Student: The target is a UPF0033 domain-containing protein from Gluconobacter: MCVTENETFFIDITEKKCPMTTVYVRAKLDTMTSGQRLEVRLRGTETRKNVGASVKALGHAILADSPVTDSPDLYCLTVKHR

The starting nanobody is: DVQLVESGGGLVQPGGSLRLSCAASGFTSSIIAMSWFRQAPGKEREFIGAILWRSGSTYYAVSEKGRFTISRDNSKNTLYLQMNSLRPEDTAVYYCAALAGYFLNPGRDDYDYWGQGTLVTVSS

Computed backbone of the complex, before any changes:
């Protein structure tokens, strides 16, 4: 096997509450390998800040962070596994 | 399905220690995290902490204050909660919960599986 495939995973935590928002995202990243991407849909600026800070503290990268079109309370973060 | 059974609860004096266990059985290969919660009479269920199953990394609620330690034994699919310096306010039913990886996309409850709970009473 000479080829490493990067996969994009998805998790929706819009209905989850702190601290479960962070637990879910960290648990999903824990199942992934380096270079794989996780798209996170979440609700609210507090969750956006806390999840973003948590994944960065673990060494992952935030590739994208944008509001969901026509849903200003929803955000989508793209996280690249370290 | 995954079945979770807590044990180790009981009556303990203030300042004492207890170790709770949670045995997981059934389709346990799906588990990606396990957690402890507690619920005191008249209060909402409170998150204590979680362990990520692959890495063993732990995450604790801020209120835990370092008296509780979460650990696991992968060979027995068992989660542990070591509780030290127990106080009367730690009296609660303690619950084990598990998160399965393939359920993360549906809009389900916070955790996919729950145990029945084990009662811890801290009283002199």
């Amino acid at each position: 096997m000479c080829v490493t495939e990067n996969e994009t995973f998805f998790i929706d935590i819009t209905e989850k509450k702190c601290p479960m928002t962070t637990v879910y995202v960290r648990a999903k990243l824990d199942t992934m390998t380096s270079g794989q991407r996780l798209e996170v849909r979440l609700r609210g600026t507090e969750t956006r800040k806390n999840v973003g800070a948590s994944v960065k503290a673990l060494g992952h990268a935030i590739l994208a962070d944008s509001p969901v079109t026509d849903s200003p309370d929803l955000y989508c973060l793209t996280v690249k596994h370290r | 399905d995954v079945q979770l059974v807590e044990s180790g609860g009981g009556l303990v004096q203030p300042g004492g220690s207890l170790r709770l266990s949670c045995a997981a059985s059934g389709f346990t290969s799906s588990i990606i995290a396990m957690s402890w919660f507690r619920q005191a009479p008249g209060k909402e269920r409170e998150f204590i902490g979680a362990i990520l199953w692959r890495s063993g990394s732990t995450y604790y609620a801020v209120s835990e204050k370092g008296r509780f330690t979460i650990s696991r034994d992968n060979s027995k699919n068992t989660l542990y909660l070591q509780m030290n310096s127990l106080r009367p306010e730690d009296t609660a039913v303690y619950y084990c919960a598990a998160l399965a990886g393939y359920f993360l996309n549906p809009g389900r409850d916070d955790y996919d599986y729950w145990g029945q709970g084990t009662l811890v009473t801290v009283s002199s």

With each chain numbered sequentially, how does the nanobody sit?

Tutor: It covers a mostly helical patch. Its framework residues F37 and F47 meet target M20, with F47 also reaching P19 and V23. CDR2 lies along target V23, R26 and A27 and hydrogen-bonds to D30. CDR1 touches target A27 and T31, while CDR3 meets K16, M20 and Y24. All structures and effects here come from computational prediction, not measurement.

Student: What do W53H and L99M do together in the binder?

Tutor: Predicted affinity rises, and this variant becomes the reference, the design that substitutions are made in and compared with. Position 53 still grazes target D30, and 99 still rests against Y24. Elsewhere, binder R54 gains a hydrogen bond to the target's M32 backbone, S57 gains one to R26, and Y59 reaches P19. Neither substitution can be credited alone.

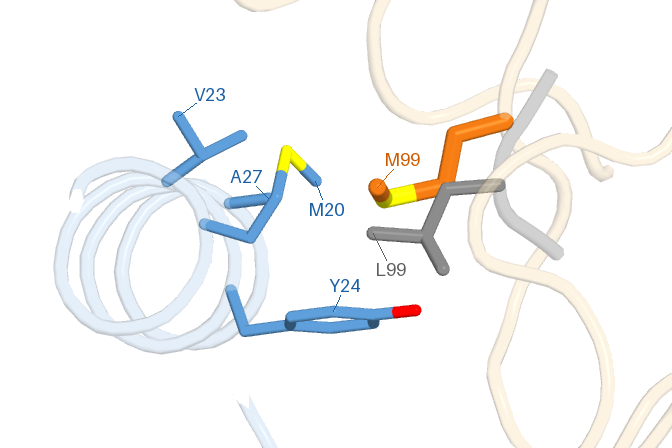
L99M is shown with the old side chain gray, the new one orange, and target M20, V23, Y24 and A27 blue. In every panel, a dashed line is a polar contact in that particular model; the discussion ignores those that don't recur across predictions.

Student: What about I32E in CDR1?

Tutor: It makes predicted affinity fall. Isoleucine lies against target A27 and T31, whereas the glutamate variant cannot be placed reliably. A charge probably suits those small, uncharged neighbours poorly.

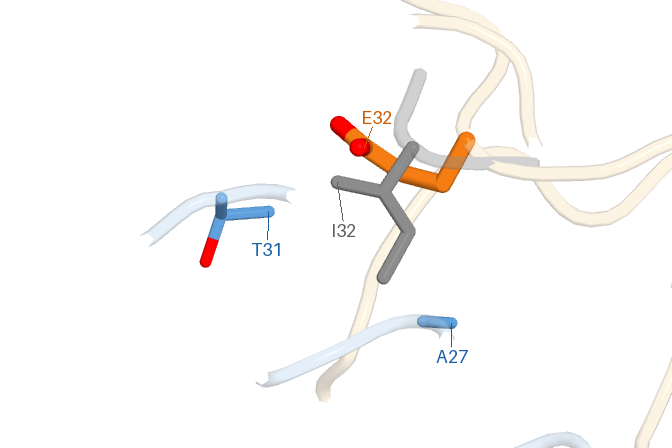
I32E is shown beside target A27 and T31.

Student: And A33L in CDR1 with R54T in CDR2?

Tutor: Predicted affinity falls. Binder A33 has no consistent contact, while R54 hydrogen-bonds to target D30 and the backbone of T31 and M32. The variant's placement is uncertain, so either added bulk or lost bonds could be responsible.

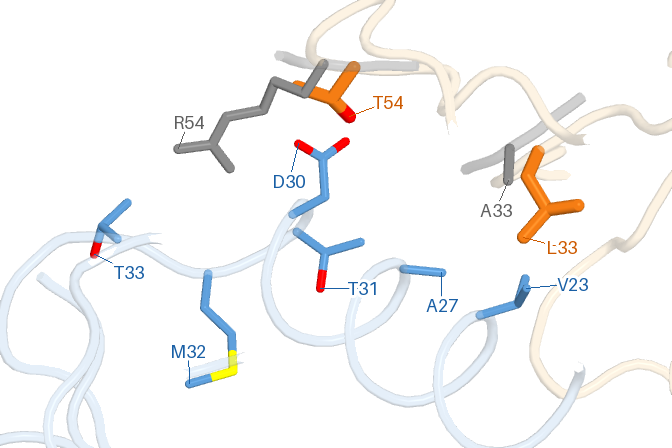
A33L and R54T appear with target V23, A27, D30, T31, M32 and T33.

Student: How does M99I in CDR3 fare?

Tutor: Here predicted affinity falls. Both side chains touch target Y24, but binder D110 loses its salt bridge to K16 and its hydrogen bond to Y24, despite new packing elsewhere on target M20 and V23. The branched isoleucine may shift the loop.

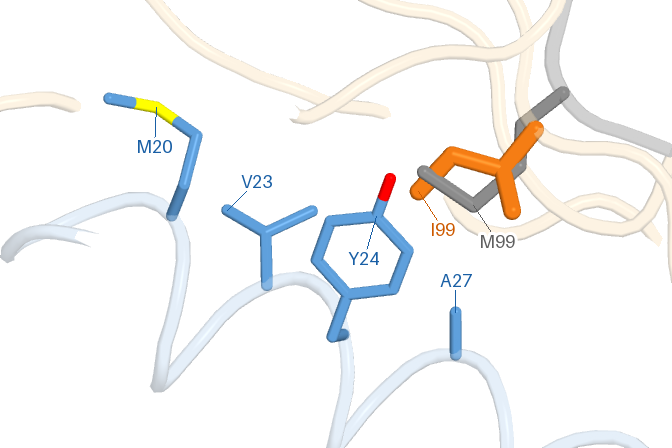
M99I is shown among target M20, V23, Y24 and A27.

Student: What follows from S55P in CDR2 with D110T in CDR3?

Tutor: Predicted affinity falls sharply. In the reference, binder S55 hydrogen-bonds to target D30, and D110 engages target K16, M20 and Y24. No dependable arrangement emerges for the variant. Proline lacks serine's hydroxyl and backbone NH, and threonine lacks aspartate's charge, so either could matter.

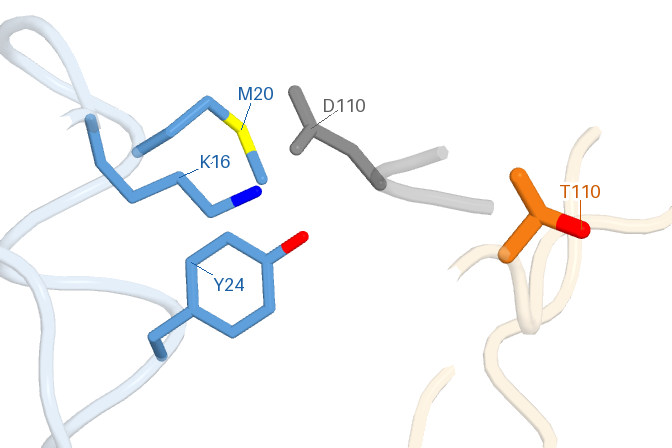
D110T, with the variant laid onto the earlier design's pose, appears beside target K16, M20 and Y24.

Student: What does Y59F do in CDR2?

Tutor: Predicted affinity holds about level, and the reference keeps tyrosine. Either ring covers target P19, T22, V23 and R26, suggesting that the hydroxyl adds little.

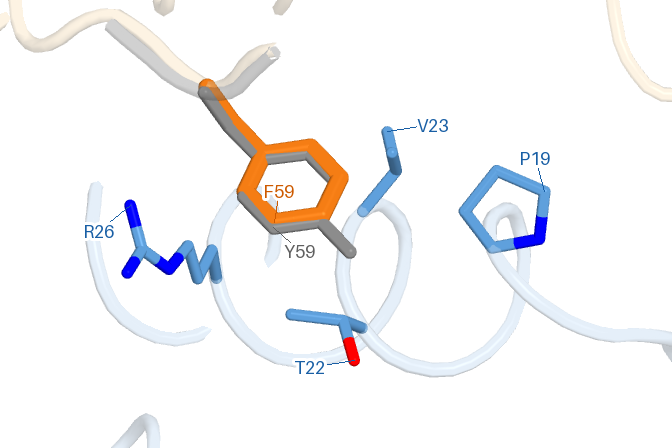
Y59F is shown with target P19, T22, V23 and R26.

Student: And Y59T?

Tutor: With threonine, predicted affinity falls. It only brushes target V23 and R26, and binder T58 loses its backbone hydrogen bond to R26, although R108 gains one to target K16. Taken with Y59F, this points to the broad ring as the useful part.

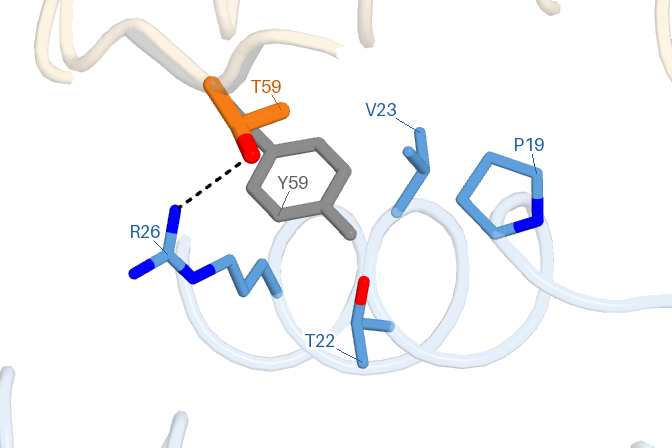
Y59T is shown with target P19, T22, V23 and R26.

Student: What happens with M99F?

Tutor: Predicted affinity falls. Methionine leans on target Y24, but the phenylalanine variant has no trustworthy pose. Since isoleucine also does worse, a flexible, unbranched chain may fit here more easily.

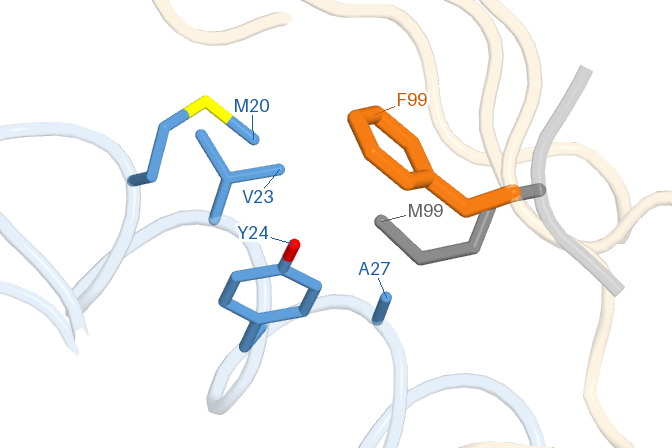
M99F appears among target M20, V23, Y24 and A27.

Student: What about G107N in CDR3?

Tutor: It leaves predicted affinity essentially unchanged and is not kept. Neither residue makes lasting contact with the target.

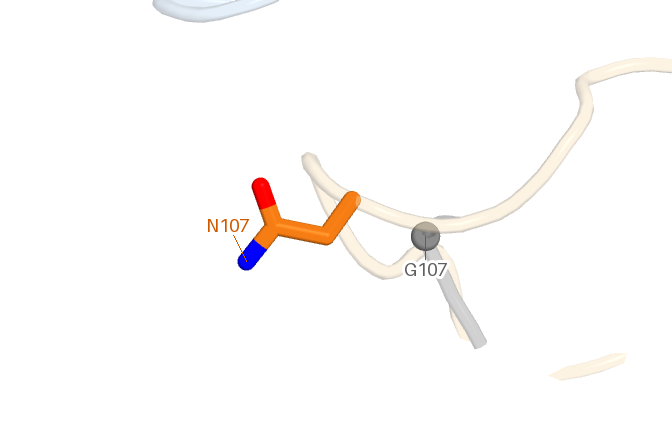
G107N is shown with the old binder laid onto the new pose and no target residue near enough to draw.

Student: And S55A?

Tutor: Predicted affinity falls. Serine hydrogen-bonds to target D30 through both backbone and side chain, while the alanine variant's contacts are uncertain. The substitution removes only the hydroxyl, so its bond to the carboxylate probably matters.

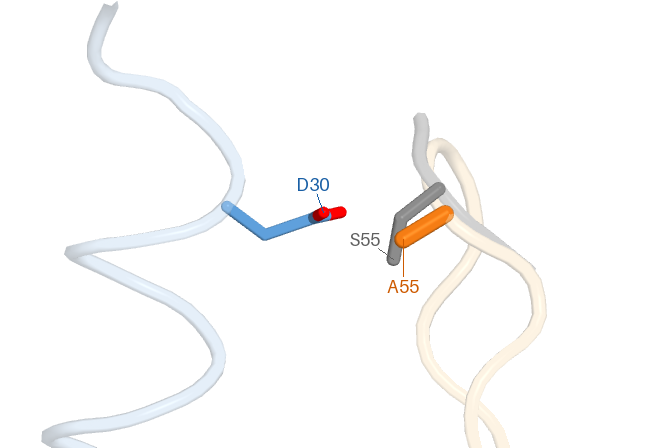
S55A is shown beside target D30.

Student: How does L52D in CDR2 fare?

Tutor: There is a steep fall in predicted affinity. Leucine lies across target R26, A27 and D30, and with aspartate the binder finds no convincing position. Lost hydrophobic surface and repulsion from D30 are plausible causes.

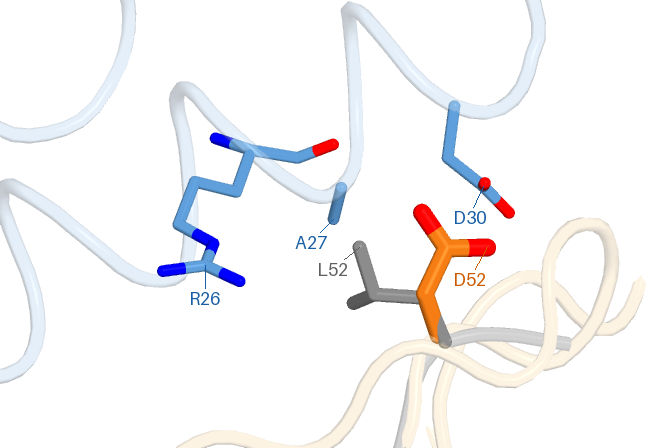
L52D, with the variant laid onto the earlier design's pose, appears beside target R26, A27 and D30.

Student: What does G107W do?

Tutor: Predicted affinity hardly moves, so glycine stays. Tryptophan also finds no steady partner. Binder L104 gains contact with target Y24, and R108 and D110 make new contacts with K16, while D110 loses its hydrogen bond to Y24. The loop seems to adjust without net benefit.

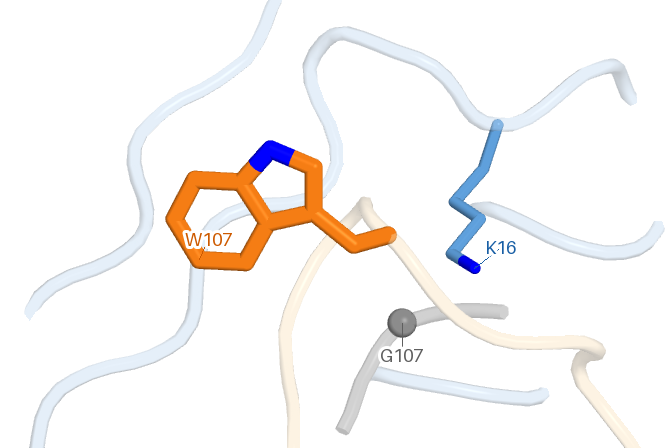
G107W is shown with target K16.

Student: What about A50Y in CDR2?

Tutor: Predicted affinity falls. Alanine scarcely reaches target V23, whereas tyrosine presses on V23 and R26 and hydrogen-bonds to R26. Binder M99 and Y102 gain contacts too. However, binder F47 loses target V23, and Y59 loses P19 and T22, so the large ring may displace useful neighbours.

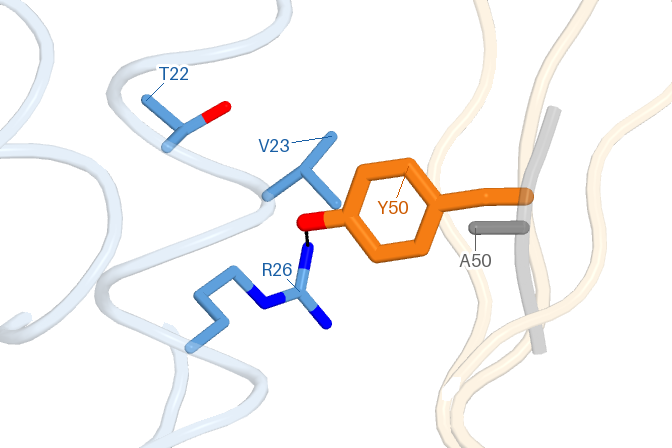
A50Y appears with target T22, V23 and R26.

Student: And A50V?

Tutor: Predicted affinity rises greatly, making this variant the reference. Valine turns a glancing touch on target V23 into real packing, although binder I32 loses target A27 and M99 loses Y24. It probably fills a space too large for alanine and too small for tyrosine.

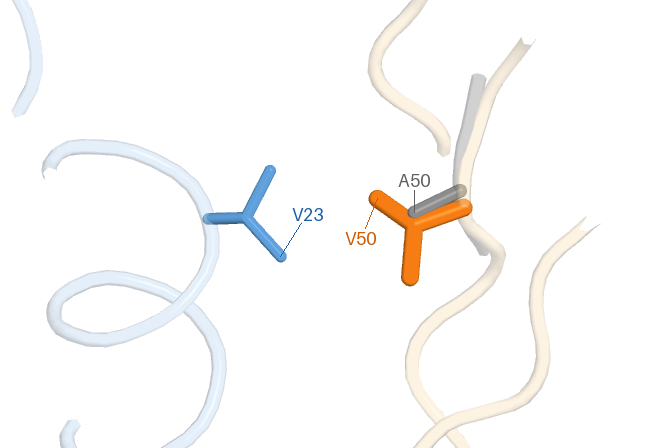
A50V is shown beside target V23.

Student: What happens with L52F?

Tutor: Predicted affinity rises, and F52 joins the reference. Like leucine, it covers target R26, A27 and D30, while binder Y59 loses packing on R26 and D110 on M20. The contacts alone do not explain the gain. A broader nonpolar face may fit better, which would agree with the aspartate result.

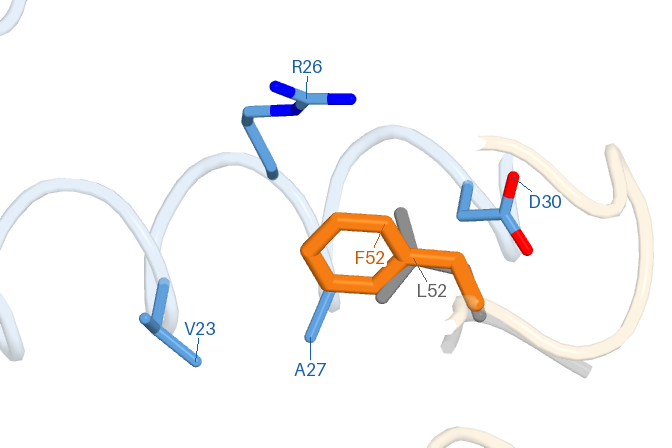
L52F appears with target V23, R26, A27 and D30.

Student: And R54Q?

Tutor: Predicted affinity stays about the same, so arginine remains. Glutamine keeps the backbone hydrogen bond to target D30 and rests against that residue, but drops the bonds to T31 and M32. Binder D110 gains a backbone bond to target Y24. Arginine's long reach appears dispensable.

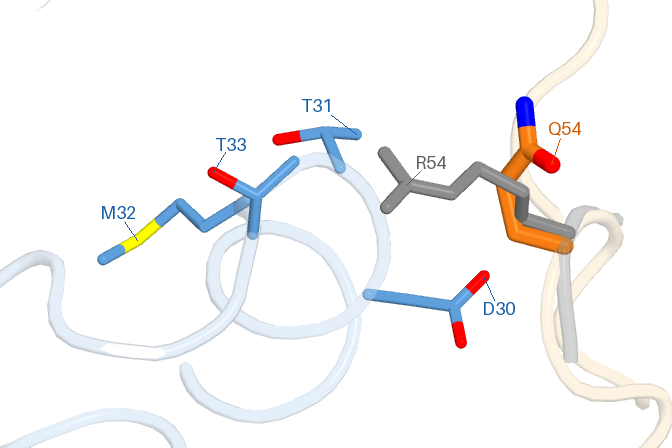
R54Q is shown with target D30, T31, M32 and T33.

Student: Which design comes out best overall?

Tutor: The one carrying A50V, L52F, W53H and L99M, with a confidently modelled interface and predicted affinity far above the start: DVQLVESGGGLVQPGGSLRLSCAASGFTSSIIAMSWFRQAPGKEREFIGVIFHRSGSTYYAVSEKGRFTISRDNSKNTLYLQMNSLRPEDTAVYYCAAMAGYFLNPGRDDYDYWGQGTLVTVSS

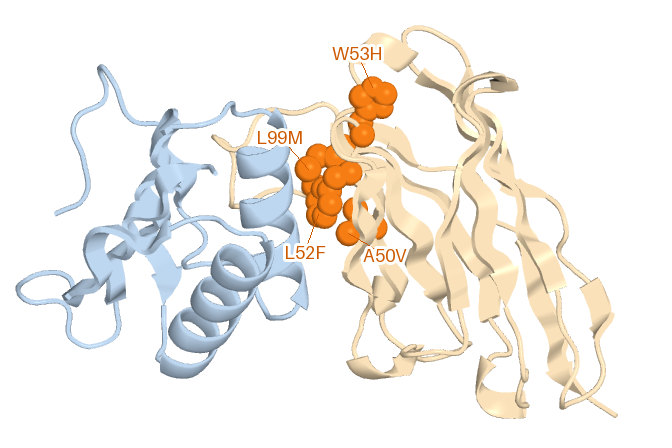
The whole final complex has the target pale blue, the binder pale orange, and side chains that differ from the start as orange spheres.

Student: So what does this target want from a binder?

Tutor: The predictions favor well-sized nonpolar side chains along its helical face: valine at binder position 50 against target V23, phenylalanine at 52 over R26, A27 and D30, and an aromatic ring at 59 over P19, T22 and V23. Binder I32, F47, F103 and Y111 complete the packing. They also favor serine at 55 bonding to target D30, alongside hydrogen bonds from binder S57 and T58 to target R26. Methionine is preferred to isoleucine or phenylalanine at 99, while 107 is tolerant and 54 accepts glutamine.

They argue against acidic residues at 32 or 52, removing the hydroxyl at 55, shrinking 59, or placing a large ring at 50, even one that adds contacts.